User: How can an antibody cover a patch of leucines and aromatic rings while also satisfying the charged side chains that border it? The patch belongs to a VOC family protein from Rummeliibacillus.

Target: MHLLSSVSVLLVSDIELARLFYQTVLSCHEVDGILFRRDCGLAIKLVQAEKIEDVKPNRNLWNVFSYVEDEERLDKLFHEAKAHGALFAYYPKIREIGDEKLKEFAIRDLDGYLIGFGLAIER

Starting antibody Fv: VH: EVQLVESGGGLVQPGGSLRLSCAASGYTFSENFHHWVRQAPGKGLEWVGMIDPYDDITRFNPNFKDRFTISADTSKNTAYLQMNSLRAEDTAVYYCATTGGDPHSLAYWGQGTLVTVSS VL: DIQMTQSPSSLSASVGDRVTITCKSSQSNSNSKKQSLYLAWYQQKPGKAPKLLIYWLKILQSGVPSRFSGSGSGTDFTLTISSLQPEDFATYYCQQGFDGLITFGQGTKVEIK

Predicted structure:
């Protein structure tokens, strides 16, 4: 297998529980120590923190943002995550960035990491 | 500050109907699940059901879905529990609760409203 | 169709004691590992609404003292109070959620001498 993309590295307080979270709530699959979800380009490596105080999610900013191919896939991901009990920071909304519109939502993981999902849509 | 206030409880005869309200504030109503949980005197907690105001999907404890319905009015930030064909065993304190951004658990609760079903 | 069974039904303990409450889910299948994520604990004092203590098996709700902890896997779960305080006398409930359904345990009453 040939991977040509980046991997988000997250320092977590409990690696076994975090692994279960991503596999259950986001339906990720683990390959070679990396948690993947290909339909949204998600690739995450979890690292167990030696000290819990070292776990510091970004304040009010995405720690990970994944682009999905189209609006139908974004909506399907949203409903799947909701059915699996994701903690949403916010539901799907339109955010304007210059001349573009981004449809996005975000969830928080067990350590408070903000994981965003979205796509650019026509104005 | 998150607040949930139940109302509409009271005394009702067996076979009667009652509609409970849960007025919510301090959070985005449409982005949280709204649950009803009841507790009979001296007994434990019993989940009644929930509604997701985003798409109006409901889920019920099977023991109640034939007699109870749950609805929501996002314009009023209010969830409702309609109870029909009430029985003495439905006597309980009824709580509303919401996830408040925690989707698996009931992070915020109202103080409850008492429903007494007695002749 | 999940039943949650707590033990003991009640207990009596002194301030400073370590208290352990267990909760067992009736569902024992290939989904039990995933379902262990959706485990919560609540505290309820007489005349008051329940208060969330722990969600996602072991994550403390904001404002909950660190003397509370959750653990478990599969179908067996534990709430531990490491050093019981006077304000901890209450009834404790476990709760499991799955596929939009919620089931509470029957409760464990903790009395402080």
């Amino acid at each position: 297998m040939h991977l040509l993309s980046s991997v988000s590295v997250l320092l977590v307080s409990d690696i076994e529980l975090a692994r279960l979270f991503y596999q259950t709530v986001l339906s990720c699959h683990e390959v070679d120590g990396i948690l993947f979800r290909r339909d949204c380009g998600l690739a995450i490596k979890l690292v167990q923190a030696e000290k819990i105080e070292d776990v510091k999610p970004n304040r009010n900013l995405w720690n990970v943002f994944s682009y999905v191919e189209d609006e139908e896939r974004l909506d399907k991901l949203f409903h799947e995550a909701k059915a699996h009990g994701a903690l949403f920071a916010y539901y799907p909304k339109i955010r304007e960035i210059g001349d573009e519109k981004l449809k996005e939502f975000a969830i928080r993981d067990l350590d408070g990491y903000l994981i965003g999902f979205g796509l650019a849509i026509e104005r | 500050e998150v607040q949930l206030v139940e109302s509409g409880g009271g005394l009702v005869q067996p076979g009667g109907s009652l509609r409970l309200s849960c007025a919510a504030s301090g959070y985005t109503f449409s982005e949280n699940f709204h649950h009803w949980v009841r507790q009979a005197p001296g007994k434990g907690l019993e989940w009644v059901g929930m509604i997701d105001p985003y798409d109006d999907i409901t889920r019920f404890n099977p023991n109640f879905k034939d007699r109870f319905t749950i609805s929501a009015d996002t314009s009023k930030n209010t969830a409702y529990l309609q109870m029909n064909s009430l029985r003495a065993e439905d006597t309980a304190v009824y709580y509303c609760a919401t996830t408040g951004g925690d989707p698996h658990s009931l992070a915020y609760w109202g103080q409850g409203t008492l429903v007494t079903v007695s002749s | 169709d999940i039943q949650m069974t707590q033990s003991p039904s009640s207990l009596s303990a002194s301030v400073g004691d370590r208290v352990t409450i267990t909760c067992k889910s009736s569902q024992s299948n290939s989904n039990s590992k995933k379902q262990s994520l959706y485990l919560a604990w609540y505290q309820q004092k007489p005349g008051k609404a329940p208060k969330l203590l722990i969600y996602w098996l072991k994550i403390l709700q904001s404002g909950v003292p660190s003397r509370f902890s959750g653990s478990g896997s599969g179908t067996d779960f534990t709430l531990t109070i490491s050093s019981l305080q006077p304000e901890d006398f209450a009834t404790y409930y476990c709760q499991q959620g799955f596929d939009g359904l919620i089931t509470f345990g029957q409760g464990t009453k903790v009395e402080i001498k």

Advisor: It needs nonpolar surface with complementary charges alongside. All structures and outcomes here come from computed models of the complex, not from measurement. Numbering is sequential along each chain; antibody residues are marked heavy or light, and all others are the target's.

Light Leu37, Trp56 and Leu57 cover target Leu17, Leu20, Phe21 and their neighbors, while light Lys58 pairs with target Asp14. Heavy Tyr54 lies against target Phe78 and Tyr91, and heavy Asp52 and Asp55 form salt bridges with target Lys82. This design starts as the incumbent, the best so far, on which each step builds.

User: What does light Ile59→Leu do in CDR-L2?

Advisor: It is disfavored by the calculation. Isoleucine only grazes target Leu110, whereas leucine rests against it, and light Trp56 gains target Val25. These added contacts do not explain the poorer result.

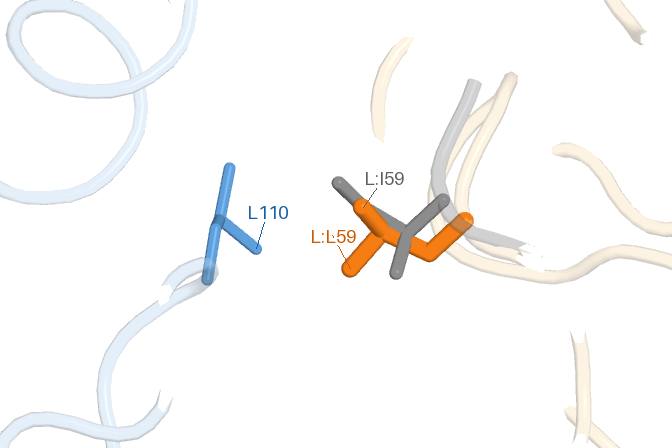
Light Ile59→Leu near target Leu110, with the old side chain gray, the new one orange and target residues blue. Dashes in these pictures mark polar contacts in a single prediction; a bond that most other predictions lack is treated as absent in the text.

User: And heavy Tyr54→Ala in CDR-H2?

Advisor: That is predicted to destabilize the complex. Alanine still meets target Tyr91 but cannot reach Phe78, so the large ring probably earns its place by spanning both aromatics.

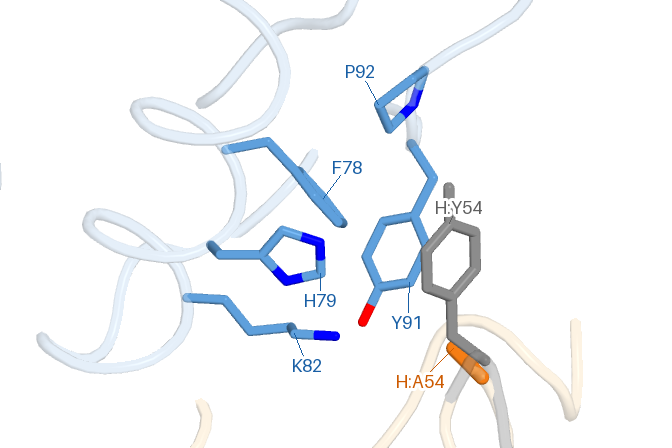
Heavy Tyr54→Ala with target Phe78, Lys82 and Tyr91.

User: What about light Ser36→Asn in CDR-L1?

Advisor: The mutation is predicted to be deleterious. Serine brushes target Leu20, while asparagine finds no lasting partner, although light Trp56 gains target Val25. The small residue may suit the loop better, but the contacts say little.

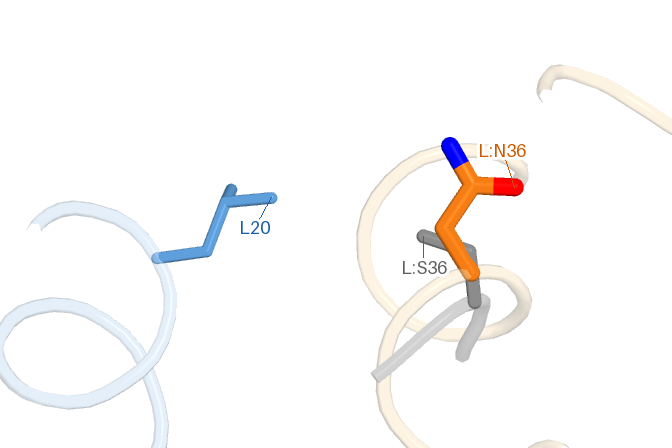
Light Ser36→Asn beside target Leu20.

User: How does heavy Asp52→Thr + Tyr54→Leu fare?

Advisor: It is strongly disfavored by the calculation. The variant cannot be placed reliably on the target, so its contacts are unknown. Removing both a charge facing target Lys82 and the ring against Phe78 and Tyr91 is a plausible cause, though their shares cannot be separated.

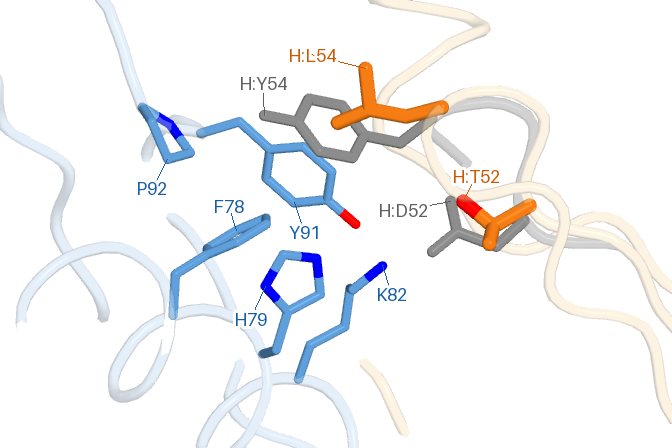
Heavy Asp52→Thr + Tyr54→Leu, laid onto the incumbent's pose, with target Phe78, Lys82 and Tyr91.

User: What happens with heavy Gly101→Tyr + Asp102→Tyr in CDR-H3?

Advisor: The pair is predicted to destabilize the complex. Originally, the glycine skims target Leu87 and the aspartate has no stable contact. Heavy Tyr101 merely skims target Ala86, Leu87 and Phe88, and heavy Tyr102 grazes Leu87, suggesting bulk without a snug fit.

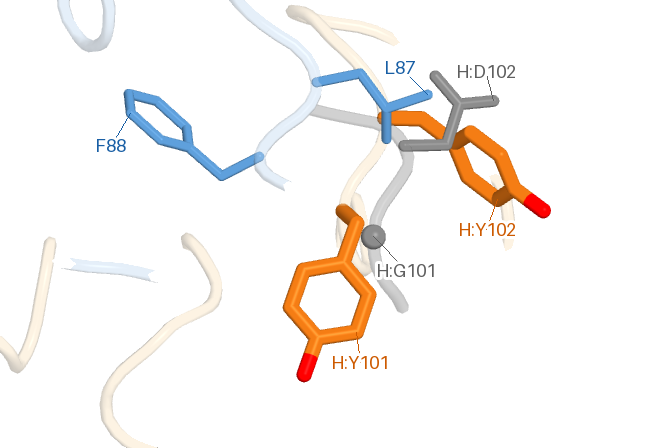
Heavy Gly101→Tyr + Asp102→Tyr near target Leu87 and Phe88.

User: And light Tyr38→Asn in CDR-L1?

Advisor: It is predicted to be neutral, so the incumbent stays. Tyrosine lies against target Thr24 and His84 and hydrogen-bonds to the His84 backbone; asparagine only brushes His84 and Gly85. Gains elsewhere may compensate: heavy Asp55 hydrogen-bonds to target His79, and light Trp56 and Ile59 reach target Val25 and Leu110, respectively.

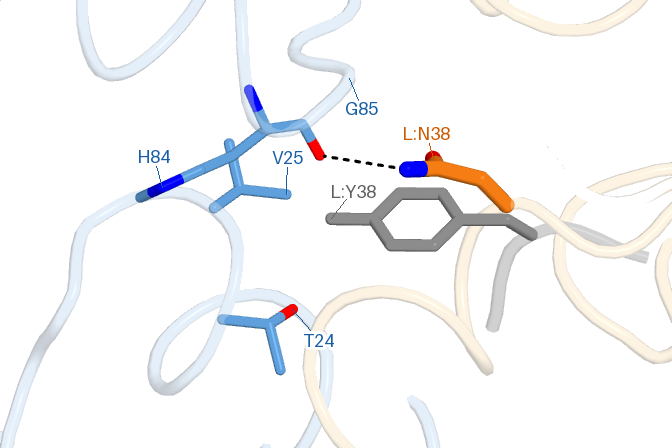
Light Tyr38→Asn with target Thr24, His84 and Gly85.

User: What does heavy Asp102→Ile do?

Advisor: It is predicted to stabilize the complex and joins the incumbent. Isoleucine settles against target Leu87, where aspartate has no lasting partner, and heavy Asp55 gains a hydrogen bond to target His79. An aliphatic side chain probably suits this leucine better than a carboxylate, which is costly to strip of water.

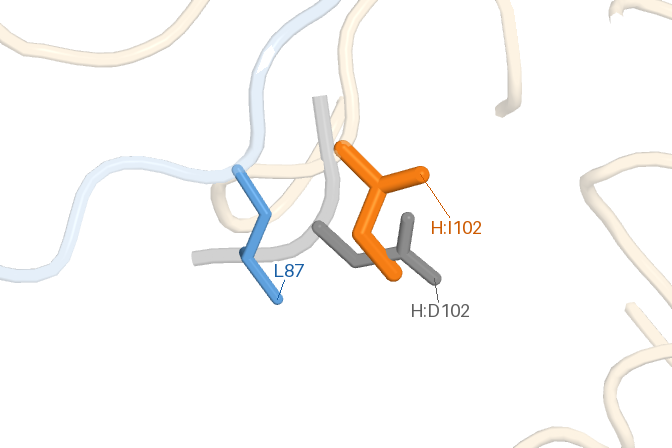
Heavy Asp102→Ile beside target Leu87.

User: How about light Lys33→Arg in CDR-L1?

Advisor: The prediction is neutral, and lysine stays. Arginine keeps the contact with target Leu20 and adds a hydrogen bond to Gln23, while light Ile59 gains target Leu110. The new bond may do little more than replace one to water.

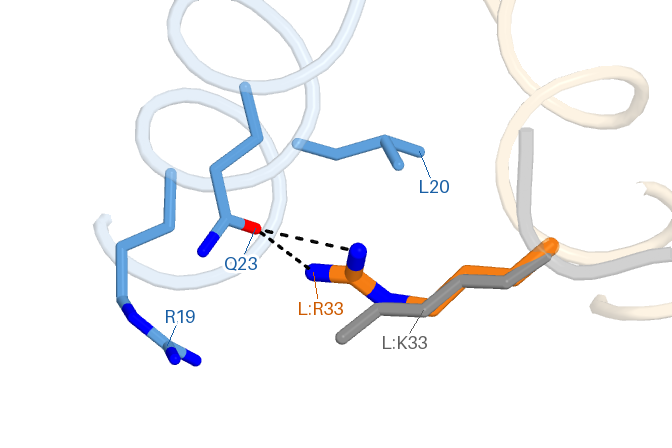
Light Lys33→Arg with target Arg19, Leu20 and Gln23.

User: And light Leu37→Ile, in the same loop?

Advisor: The calculation disfavors it. Both isomers touch target Leu20, Phe21 and Thr24, but the surroundings change. Light Lys33 loses target Leu20, light Trp56 loses target Leu87, and heavy Asp55 loses its bond to target His79, though light Ile59 gains target Leu110. Branching nearer the backbone may shift how the antibody sits.

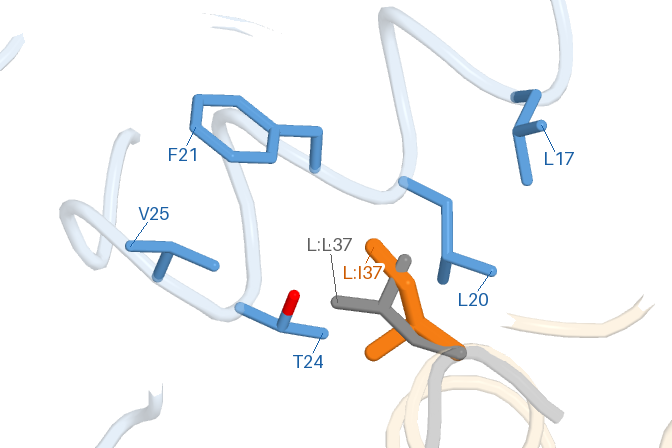
Light Leu37→Ile against target Leu20, Phe21 and Thr24.

User: What about light Leu37→Gln?

Advisor: It is predicted to be strongly deleterious. Glutamine keeps target Leu20 and Thr24, even hydrogen-bonding to the latter, but loses Phe21. Light Lys33, Tyr38 and Trp56 lose target Leu20, Thr24 and Leu87, respectively, despite new contacts at target Val25 and Leu110. The hydrogen bond probably cannot repay placing an amide among nonpolar groups.

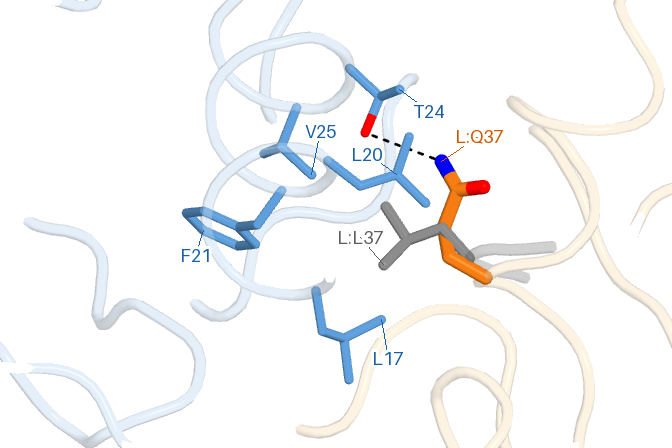
Light Leu37→Gln with target Leu20, Phe21 and Thr24.

User: How does heavy Glu31→Ile + Tyr54→Glu come out?

Advisor: This step is predicted to destabilize the complex greatly. Heavy Ile31 keeps target Tyr91 and bonds to it through its own backbone. Heavy Glu54 also keeps Tyr91 and forms a salt bridge with target Lys82, but gives up Phe78. Elsewhere, heavy Pro103 gains target Ala86 and heavy Asp55 loses target His79. Losing the ring fits the alanine result, although neither mutation is isolated here.

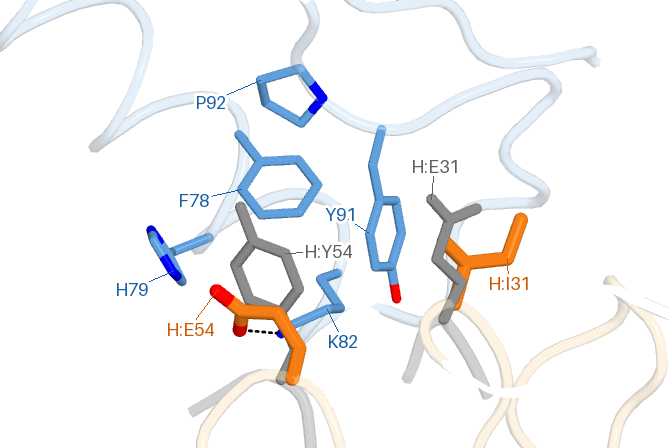
Heavy Glu31→Ile + Tyr54→Glu near target Phe78, Lys82 and Tyr91.

User: And heavy Pro103→Asn in CDR-H3?

Advisor: It is favored by the calculation and carried forward. Asparagine retains proline's contact with target Gly85 and hydrogen-bonds to the Lys82 backbone. Heavy Gly101 gains a backbone-to-backbone bond with target Phe88, and heavy His104 meets target Gly85, while heavy Asp55 loses target His79. A hydrogen-bond donor and a freer backbone may help the loop match the target's exposed main chain.

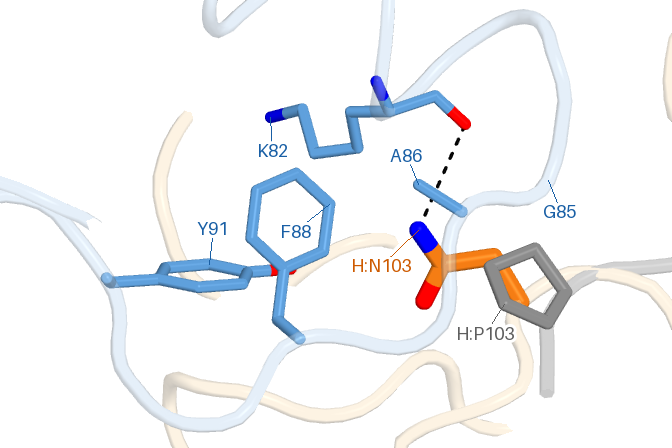
Heavy Pro103→Asn with target Lys82, Gly85 and Phe88.

User: What does light Asn31→Asp do?

Advisor: It is predicted to be neutral and is not kept. Neither residue at this CDR-L1 position engages the target consistently, which probably explains the indifference to charge.

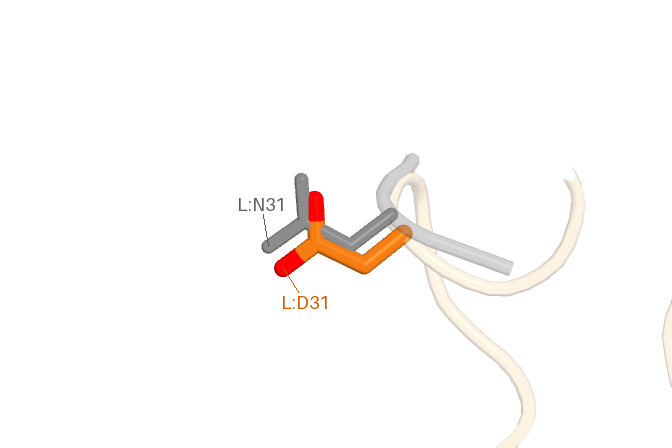
Light Asn31→Asp, with no target residue close enough to draw.

User: How about heavy Glu31→Met in CDR-H1?

Advisor: That is predicted to be deleterious. Methionine keeps target Tyr91 and adds Tyr90, and light Ile59 reaches target Leu17. However, heavy Gly101 loses its bond to target Phe88, and heavy Ile102 leaves target Leu87. The local gain may come at the expense of CDR-H3.

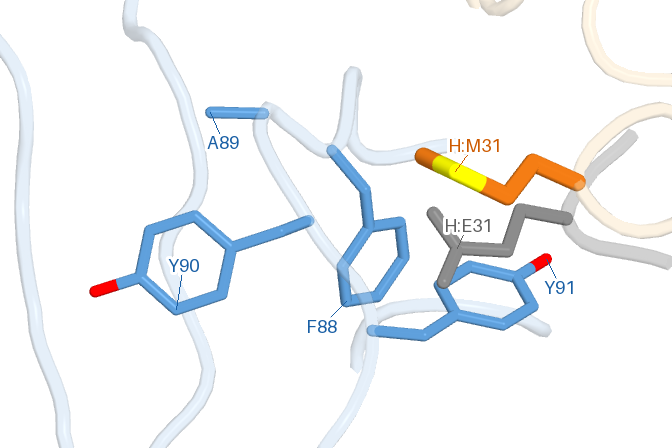
Heavy Glu31→Met beside target Tyr90 and Tyr91.

User: What happens with heavy Thr99→Gly + His104→Gly in CDR-H3?

Advisor: The pair is predicted to be beneficial and enters the incumbent. Neither glycine holds a target contact, nor does the original threonine, while the histidine's bond to the target Ala83 backbone and its contacts with His84 and Gly85 disappear. Heavy Gly101, Ile102 and Asn103 also lose target Phe88, Leu87 and Gly85, respectively.

In exchange, heavy Glu31 hydrogen-bonds to the backbone of target Tyr91, and heavy Asp52 both touches and hydrogen-bonds to that tyrosine. A slimmer, more flexible loop may let the heavy chain settle there, but neither mutation can be credited alone.

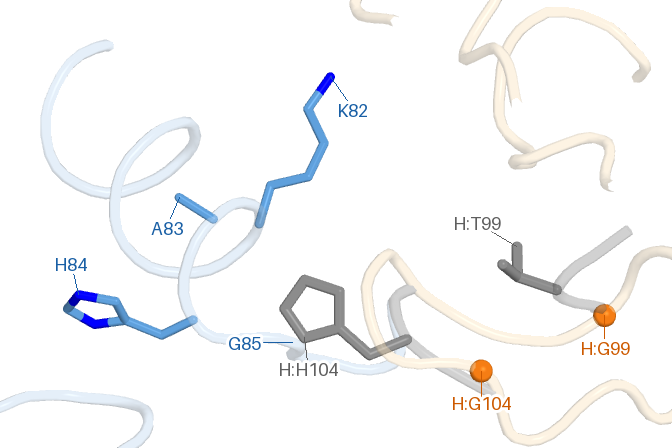
Heavy Thr99→Gly + His104→Gly near target Ala83, His84 and Gly85.

User: And light Leu37→Asn?

Advisor: It is disfavored by the calculation. Leucine now touches target Leu17, Leu20, Phe21 and Thr24, whereas asparagine keeps only Leu20. Light Trp56 trades target Leu87 for Leu17 and Leu20, light Leu57 loses target Leu17, and heavy Glu31 gains target Tyr90. An amide again seems a poor match for this nonpolar helix face.

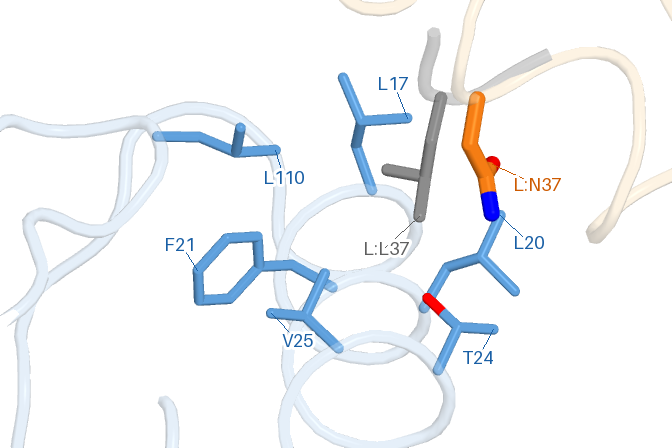
Light Leu37→Asn with target Leu17, Leu20, Phe21 and Thr24.

User: Which design is best overall?

Advisor: The one carrying heavy Thr99→Gly + Asp102→Ile + Pro103→Asn + His104→Gly, with the light chain unchanged. The calculation strongly favors it over the start, and its interface is modelled with confidence.

Final design: VH: EVQLVESGGGLVQPGGSLRLSCAASGYTFSENFHHWVRQAPGKGLEWVGMIDPYDDITRFNPNFKDRFTISADTSKNTAYLQMNSLRAEDTAVYYCATGGGINGSLAYWGQGTLVTVSS VL: DIQMTQSPSSLSASVGDRVTITCKSSQSNSNSKKQSLYLAWYQQKPGKAPKLLIYWLKILQSGVPSRFSGSGSGTDFTLTISSLQPEDFATYYCQQGFDGLITFGQGTKVEIK

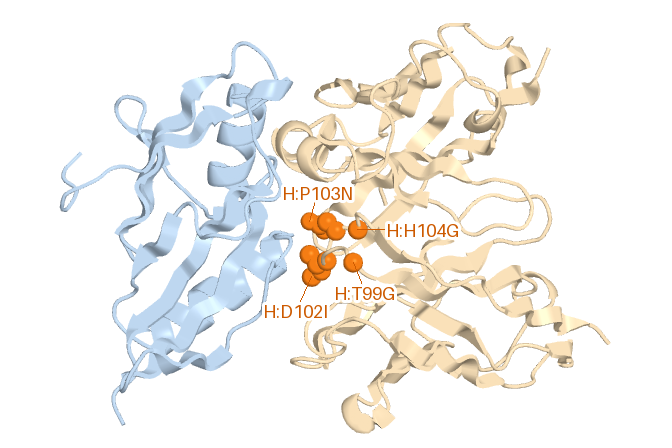
The whole final complex, with the target pale blue, the antibody pale orange and side chains that differ from the start as orange spheres.

User: What does this target want from a binder?

Advisor: The predictions favor leucine at light 37, against the helix bearing target Leu20 and Phe21, and an aromatic ring at heavy 54, spanning target Phe78 and Tyr91. Glutamate is preferred to methionine at heavy 31. Light Trp56 and Leu57 supply further nonpolar cover, while heavy Asp52 and Asp55 face target Lys82 and light Lys58 faces target Asp14, though no step tests these individually.

In CDR-H3, the predictions favor aliphatic isoleucine at heavy 102, which ends up against target Ala83, polar asparagine at heavy 103, and glycines together at heavy 99 and 104. They argue against paired tyrosines at heavy 101 and 102, amides or branching near the backbone at light 37, and removing the ring at heavy 54. An added contact is no guarantee of a predicted gain, especially when it displaces others.